# Mutating a nanobody against AF_1724

The target is the uncharacterized protein AF_1724 from Archaeoglobus fulgidus.

Target sequence: MEEKFRNCILGLAVGDALGMPVEGLSIENIRQLYGEVRDFLPSPYGDLNAGEWTDDTEQMVVLAESILETVYFDPENFAERLKRWFLETNSRRIGPSSTKAISNLMRGVHWTRAGVFSDTCGAAMRVAPIGLVYHFSLNLVERYAEISARVTHTGTAAIGGAVAVAVAIACNVLDFSDEEMLEEVLRRVEAYDNLLAEKIRYANEISDRDVEYAVEKLGNSISSLDVVPMAFYSYFAGKDFEESLIKAVNAGGDADSIAAICGAIKGAKGFAIPERWLEGLKDREFLEELATKLYELHMRIVKLT

Starting nanobody, numbered sequentially like the target: QVQLVESGGGLVQAGGSLRLSCAASGSIFEIDAMGWYRQAPGKQRELVAAITSGGDTYYGDFVKGRFTISRGNAKNTVYLQMNSLSVEDTAVYYCTARYTEGDRYYDYWGQGTQVTVSS

Structure prediction before any mutation:
């Protein structure tokens, strides 16, 4: 169980760092520039070194530290920590919906009203700690994922995307088969956004097709309607962690978020992360310690219930 | 364009106090937060204090209750009261302002003011 927590957190950061250099590129651009991205690259803009991750991993850490403090998810605490993070972060890759929502929080708007009507994937990309800590109750995982999304996003696909990712992680920690996990995800997501649920289902149906076909059918924009189904496609299409992450990164578009989400779900299943990626990852020991703290919190909560 | 004008730096003995001030001019935008960062030689820049337009205050962990950020009566003016200063507080202190327009955010920085704490 602890290894699944570790590989989920590290897998998210690895995916973020792998996708970071090719964010915004088409499949054709990636092919022309790199052929196929298989390893960490420095940012072409000079803002990040190879193996460094972005706001995806940073916001996941913010959520993790919030629940480590409060034990149960507290949206007021999470909102306070997001404001502090926004002030302190050196990241210049903060998503547009997160930027506007956190600005609303800083201007004194209560967290119940600060969220923006948007379907961008910022809520889904950070949600992994909820799926890990609360996996003993899929209903609690769903509820906390929804509330955590509403702090910044009120779009139905954004909320449904956060639920999908958190539930998938929880099911994988519980050793569900891929079929059982998908059934739980779809049943819950369709209550939030039917189109998202249908695209996640289709992502599984086309898992035998290549990445170019998947991007044509599912999309690769920053929308949860694109990112979340593409992450599920990549999860189903790869036989191991490495193959899934290479497919996710080479999808292009919002590649860092597609790969971060795929890496989290694949890691939560217990797939081994290639050592070469762990050796190159920024702040690996910090992320390992974070995962251990989340596991210890989970064990403490289960002991009390 | 937002311009930040800092004042109040200087030399002070350990245990002493200083008060920094910063005013933003040319701003018709709602500023999300104002505050100070500091940078000592060979060290990374770090948050000292910030105050949001909603009134929330944030402090770097090293502050440990010694500093207080406050908003002036004049719009877009902030003060940093620094008490119980030690040699480790020696740095250039930069006033900062962040505002958001739509889905973009912008940071403005002052020229910095030197604070030197002698033993």
């Amino acid at each position: 169980m602890e290894e699944k927590f570790r590989n989920c957190i590290l897998g998210l950061a690895v995916g973020d760092a792998l996708g970071m250099p090719v964010e915004g590129l088409s499949i054709e651009n990636i092919r022309q520039l790199y052929g196929e991205v298989r390893d960490f690259l420095p940012s072409p803009y000079g803002d990040l070194n190879a193996g460094e991750w972005t706001d995806d991993t940073e916001q996941m850490v913010v959520l993790a530290e919030s629940i480590l403090e409060t034990v149960y998810f507290d949206p007021e605490n999470f909102a306070e920590r997001l404001k502090r993070w926004f002030l302190e972060t050196n990241s210049r890759r903060i998503g547009p919906s997160s930027t506007k929502a956190i600005s609303n929080l800083m201007r004194g708007v209560h967290w119940t009203r600060a969220g923006v009507f948007s379907d961008t994937c910022g809520a889904a990309m950070r949600v992994a700690p909820i799926g890990l800590v609360y996996h003993f109750s899929l209903n609690l995982v769903e509820r906390y994922a929804e509330i955590s999304a509403r702090v910044t996003h009120t779009g139905t696909a954004a909320i449904g995307g956060a639920v999908a990712v958190a539930v998938a992680i929880a099911c994988n920690v519980l050793d569900f088969s891929d079929e059982e996990m998908l059934e739980e995800v779809l049943r819950r997501v369709e209550a939030y956004d039917n189109l998202l649920a249908e695209k996640i289902r289709y992502a599984n149906e086309i898992s035998d097709r290549d990445v170019e076909y998947a991007v044509e059918k599912l999309g690769n924009s920053i929308s949860s309607l694109d990112v979340v189904p593409m992450a599920f496609y990549s999860y189903f299409a790869g036989k191991d962690f490495e193959e899934s992450l290479i497919k996710a990164v080479n999808a292009g578009g919002d590649a860092d978020s597609i790969a971060a989400i795929c890496g989290a779900i694949k890691g939560a299943k217990g797939f081994a992360i290639p050592e070469r990626w762990l050796e190159g990852l920024k702040d690996r020991e910090f992320l390992e310690e974070l995962a251990t703290k989340l596991y210890e919190l989970h064990m403490r909560i289960v002991k009390l219930t | 364009q937002v311009q930040l004008v800092e004042s109040g730096g200087g030399l002070v003995q350990a245990g002493g106090s200083l008060r920094l001030s910063c005013a933003a001019s040319g701003s018709i935008f709602e500023i999300d937060a104002m505050g100070w960062y500091r940078q000592a030689p060979g060290k990374q820049r770090e948050l000292v204090a910030a105050i949001t337009s909603g009134g929330d205050t944030y402090y770097g962990d090293f502050v440990k209750g010694r500093f207080t950020i406050s908003r002036g009566n004049a719009k877009n003016t902030v003060y940093l009261q620094m008490n119980s200063l030690s040699v480790e507080d020696t740095a250039v202190y930069y006033c900062t302002a962040r505002y958001t327009e739509g889905d973009r955010y912008y940071d403005y920085w002052g020229q910095g003011t030197q604070v030197t704490v002698s033993s």

All structures and binding effects here are model predictions, and experiments might show something different.

## 1. Thr96 to Ala, Arg98 to Met, Asp107 to Glu

In the binder's CDR3, Thr96 makes no lasting contact and Asp107 forms a salt bridge with target Arg92. Arg98 lies against target Phe86 and hydrogen-bonds to its backbone, near the like-charged Arg92.

Predicted affinity rises sharply, making this candidate the running best. Met98 rests on target Leu87, and Glu107 keeps the salt bridge. Nonpolar packing at position 98 may help, but no mutation is tested alone.

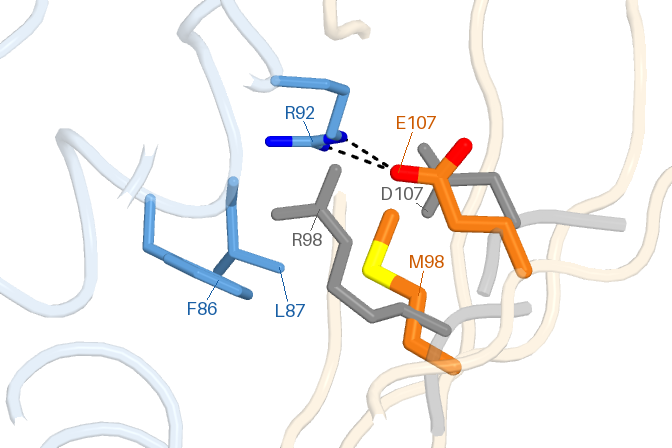
Arg98 to Met and Asp107 to Glu (old side chains gray, new orange), with target Phe86, Leu87 and Arg92 (blue). These views use one predicted model apiece and draw its polar contacts as dashes; the text goes by what most predictions agree on, which may be fewer bonds.

## 2. Thr52 to Leu, Gly54 to Tyr, Gly102 to Asp, Glu107 to Gln

Thr52 and Gly54 in CDR2 hydrogen-bond to the backbone of target Met106. In CDR3, Gly102 grazes target Lys100 and Glu107 pairs with target Arg92.

Predicted binding is weaker, so the mutations are dropped. Leu52 and Tyr54 still touch Met106, and Tyr54 bonds to target Lys83. However, both backbone bonds vanish, as do salt bridges to target Lys83, Arg84 and Arg92, which probably outweighs the new contacts.

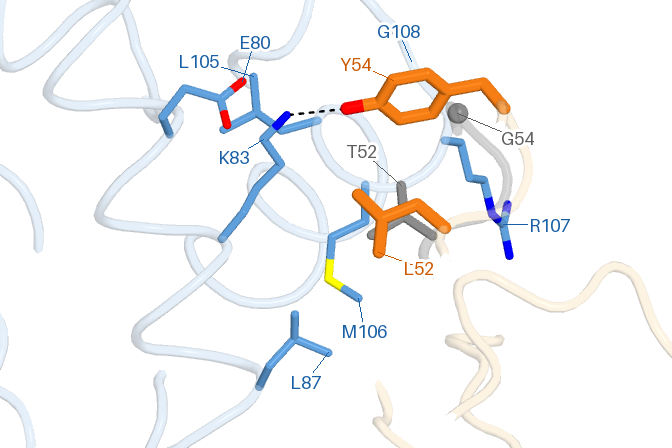
Gly54 to Tyr and Thr52 to Leu, with target Lys83, Met106 and Arg107.

## 3. Gly60 to Ala, Met98 to Leu

Framework Gly60 brushes target Arg84, while Met98 lies against target Leu87.

Predicted affinity holds level, and the running best stands. Ala60 adds no contact. Leu98 only grazes Leu87, but binder Leu47 now leans on it, perhaps compensating.

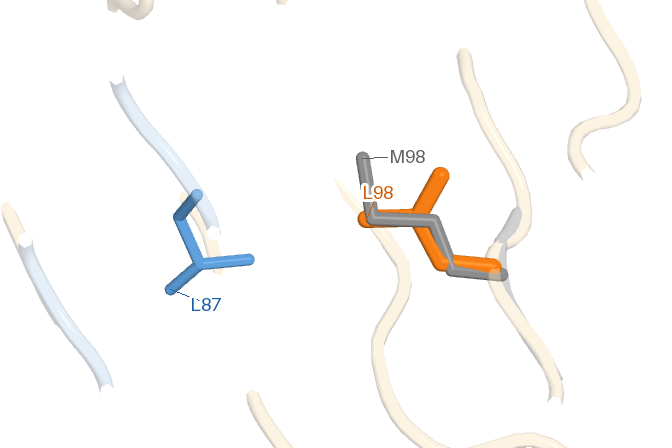
Met98 to Leu, with target Leu87.

## 4. Asp32 to Thr, Ser53 to Lys, Tyr58 to Asp, Thr100 to Trp

Asp32 in CDR1 and Thr100 in CDR3 both engage target Ser103 and Arg107. In CDR2, Ser53 skims target Met106 and Arg107, while Tyr58 bonds to target Glu80 and Lys83 and covers Arg84 and Leu87.

The result is a large predicted loss, and the candidate is discarded. It cannot be placed reliably on the target, so contacts cannot identify the cause. Replacing several well-connected residues together may be too disruptive.

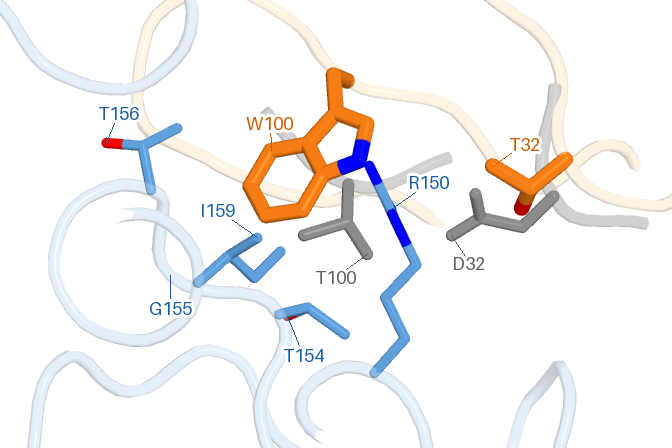
Thr100 to Trp and Asp32 to Thr, with the old binder overlaid on the new pose near target Arg150, Thr154 and Ile159.

## 5. Met98 to Lys, Thr100 to Val, Glu107 to Tyr

Met98 touches target Leu87, and Glu107 pairs with target Arg92. Thr100 rests on target Ser103, and its backbone bonds to target Arg107.

This candidate is predicted to bind worse and is set aside. Lys98 bonds to the backbone of target Phe86 and Leu87, and Val100 meets target Thr99 and Ser103. Losing the Arg107 bond and the Arg92 salt bridge may cost more than these contacts repay.

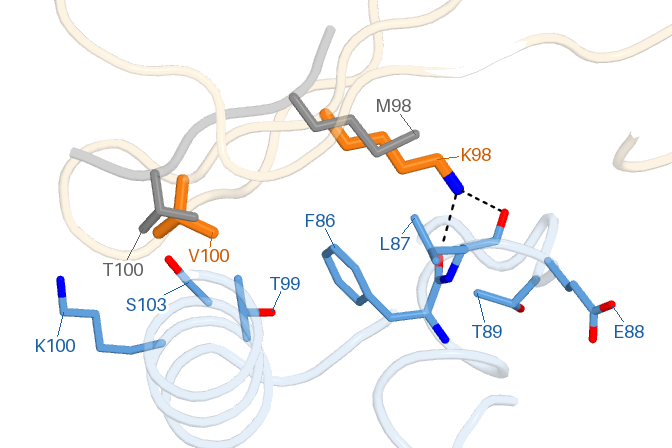
Thr100 to Val and Met98 to Lys, with target Phe86, Leu87, Thr99 and Ser103.

## 6. Met98 to Lys, Asp103 to Tyr, Tyr106 to Thr, Glu107 to Asp

Within CDR3, Asp103 just reaches target Pro96 and Tyr106 has no stable partner. Met98 and Glu107 contact target Leu87 and Arg92, respectively.

A slight predicted gain makes this the running best. Tyr103 lies on target Pro96 and Lys100, Lys98 touches target Phe86 and Leu87, and binder Tyr105 regains contacts with target Ser91 and Ile94. Thr106 and Asp107 hold no steady contact. An aromatic ring plausibly suits proline and lysine's hydrocarbon stem, though the credit cannot be divided.

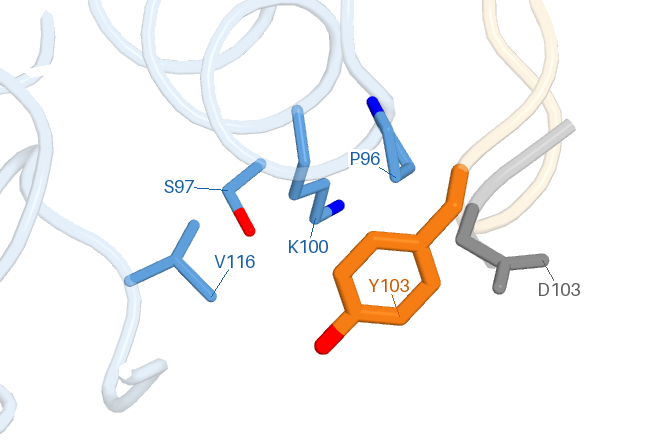
Asp103 to Tyr, with target Pro96, Ser97, Lys100 and Val116.

## 7. Ile28 to Thr, Tyr103 to Trp

Ile28 in CDR1 has no lasting contact, and Tyr103 covers target Pro96 and Lys100.

Predicted binding is about the same, so neither mutation is kept. Trp103 additionally reaches target Ser97 and Val116, but backbone bonds from binder Glu30 and Thr100 to target Arg107 disappear, possibly cancelling the benefit.

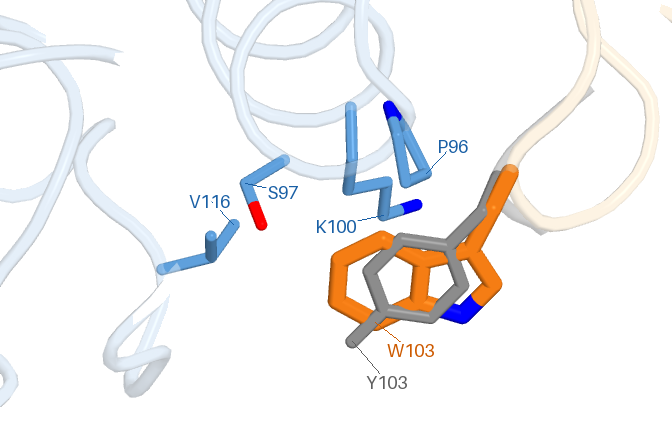
Tyr103 to Trp, with target Pro96, Ser97, Lys100 and Val116.

## 8. Lys98 to Phe

Lys98 sits against target Phe86 and Leu87.

Predicted affinity barely moves, and lysine stays. Phe98 retains the Leu87 contact, suggesting that either a ring or an aliphatic stem can serve here.

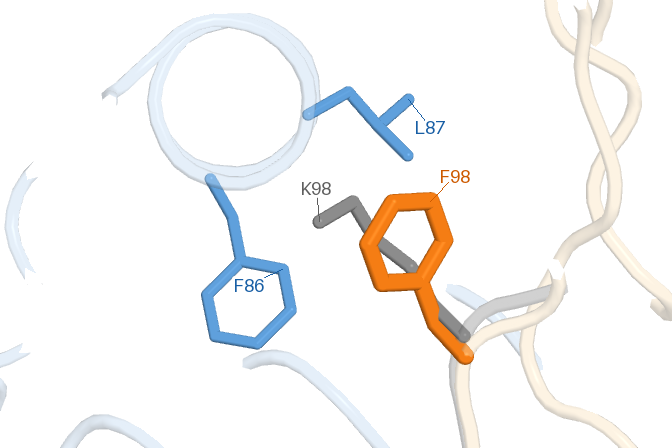
Lys98 to Phe, with target Phe86 and Leu87.

## 9. Ile31 to Ser

Ile31 in CDR1 has no steady partner on the target.

Predicted binding is essentially unchanged, and the mutation is not kept. Ser31 merely brushes target Arg107, while binder Thr100 loses its bond to that residue. Position 31 seems to contribute little.

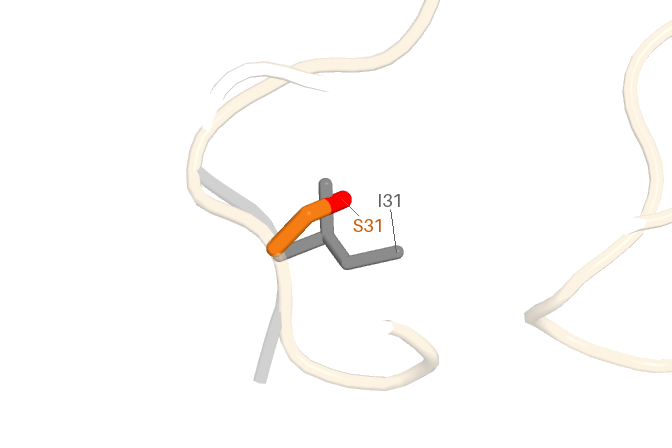
Ile31 to Ser, with no target residue close enough to draw.

## 10. Glu30 to Asp, Leu47 to Phe

Glu30 in CDR1 bonds through its backbone to target Arg107, and framework Leu47 touches target Glu88.

The candidate is predicted to bind about as well as the running best, which remains. Asp30 adds a salt bridge to Arg107, and Phe47 also reaches target Leu87. Binder Lys98 now lies near the positive target Arg92, which may offset these additions.

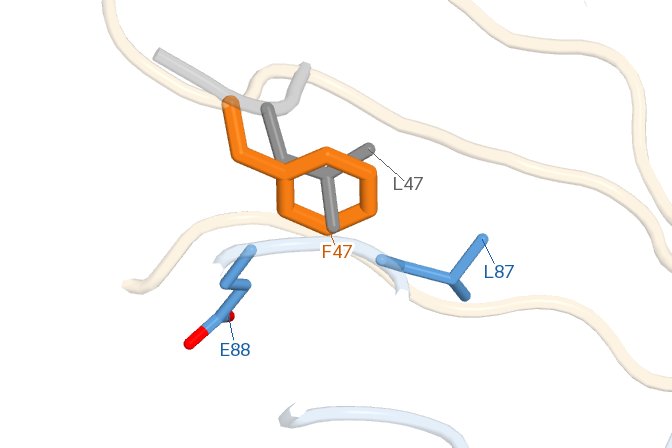
Leu47 to Phe, with target Leu87 and Glu88.

## 11. Asp32 to Asn, Asp56 to His

Asp32 bonds to target Ser103, touches Met106 and pairs with Arg107. Asp56 in CDR2 pairs with target Lys83 but sits near the like-charged Glu80.

No clear predicted change follows, and both aspartates stay. Asn32 keeps the Ser103 and Met106 contacts, while His56 bonds to Glu80. Relief of repulsion may balance the lost salt bridges.

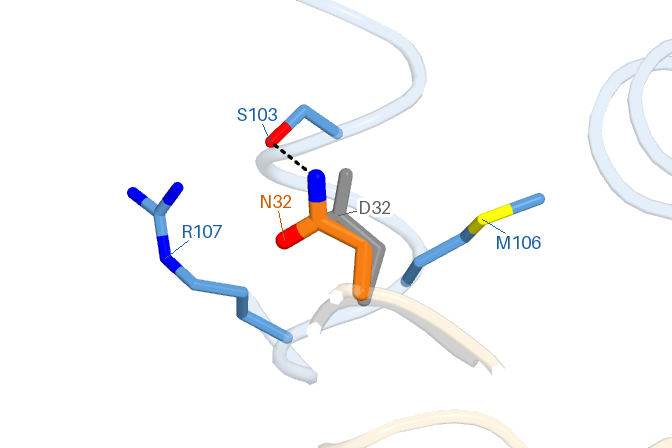
Asp32 to Asn, with target Ser103, Met106 and Arg107.

## 12. Val5 to Gln, Glu30 to Asp

Framework Val5 makes no stable contact, and Glu30 holds target Arg107 only through its backbone.

The pair is predicted to boost binding slightly, giving a new running best. Gln5 finds no partner, whereas Asp30 forms a salt bridge with Arg107. That bridge is the likelier cause, although it brings no net gain alongside Phe47 in candidate 10.

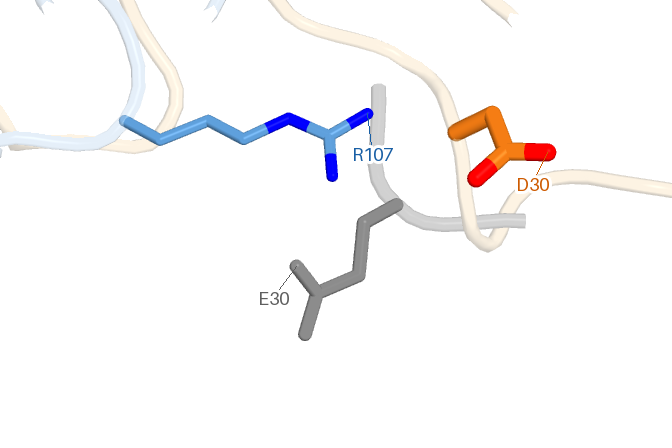
Glu30 to Asp, with target Arg107.

## 13. Asp32 to Glu

Asp32 contacts target Ser103, Met106 and Arg107.

Predicted affinity falls, so aspartate is retained. Glu32 preserves the hydrogen bond and salt bridge but leaves Met106, and the contacts of binder Thr100 rearrange. With charge unchanged, the extra length probably fits poorly.

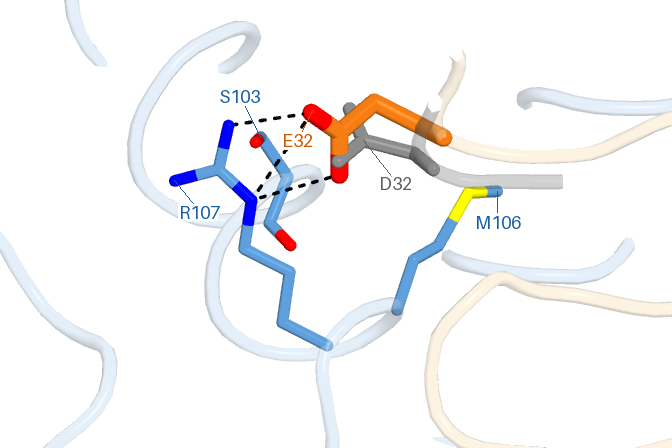
Asp32 to Glu, with target Ser103, Met106 and Arg107.

## 14. Lys98 to Phe alongside Asp30

Lys98 now bonds to the backbone of target Phe86 and rests on Leu87.

Predicted binding is comparable, leaving the running best in place. Phe98 keeps the Leu87 contact without the hydrogen bond, which therefore appears dispensable.

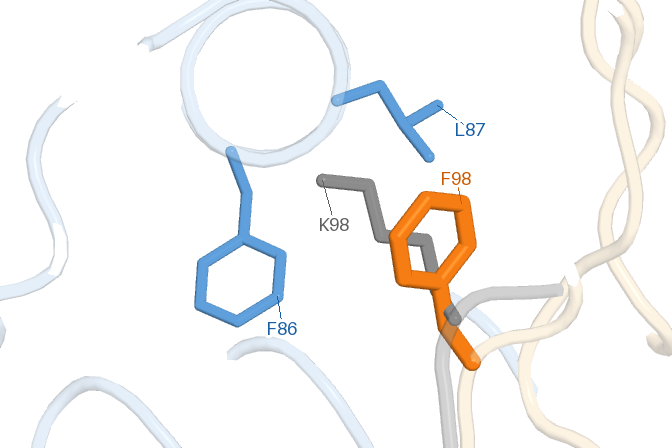
Lys98 to Phe, beside target Phe86 and Leu87.

## The final design and what the predictions favor

Candidate 12 is the overall best, predicted to bind far better than the start. It carries Gln5, Asp30, Ala96, Lys98, Tyr103 and Thr106, with position 107 back at aspartate.

Final sequence: QVQLQESGGGLVQAGGSLRLSCAASGSIFDIDAMGWYRQAPGKQRELVAAITSGGDTYYGDFVKGRFTISRGNAKNTVYLQMNSLSVEDTAVYYCAAKYTEGYRYTDYWGQGTQVTVSS

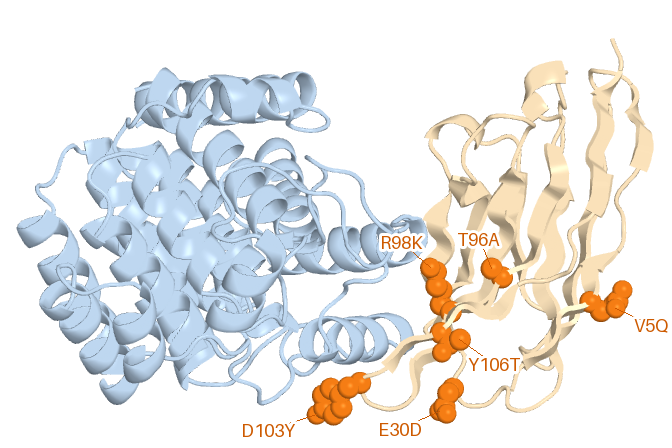
The final complex, with the target pale blue, the binder pale orange and side chains that differ from the start as orange spheres.

The predictions favor short acidic side chains at binder positions 30 and 32, facing target Arg107, although Asn32 is tolerated alongside His56. They also favor an aromatic residue at 103, over target Pro96 and Lys100. Position 98, beside target Leu87, accepts Met, Leu, Lys or Phe, all of which offer hydrocarbon surface.

The modelled interface also rests on Thr52 and Gly54 at the backbone of target Met106, Tyr58 across target Glu80 to Leu87, Thr100 against target Ser103, and Tyr105 against target Phe86 and Ile94. The clearest thing to avoid is lengthening Asp32 to Glu. Candidates replacing Thr52, Gly54, Tyr58 or Thr100 are also predicted to bind worse, though each of those replacements comes with other mutations.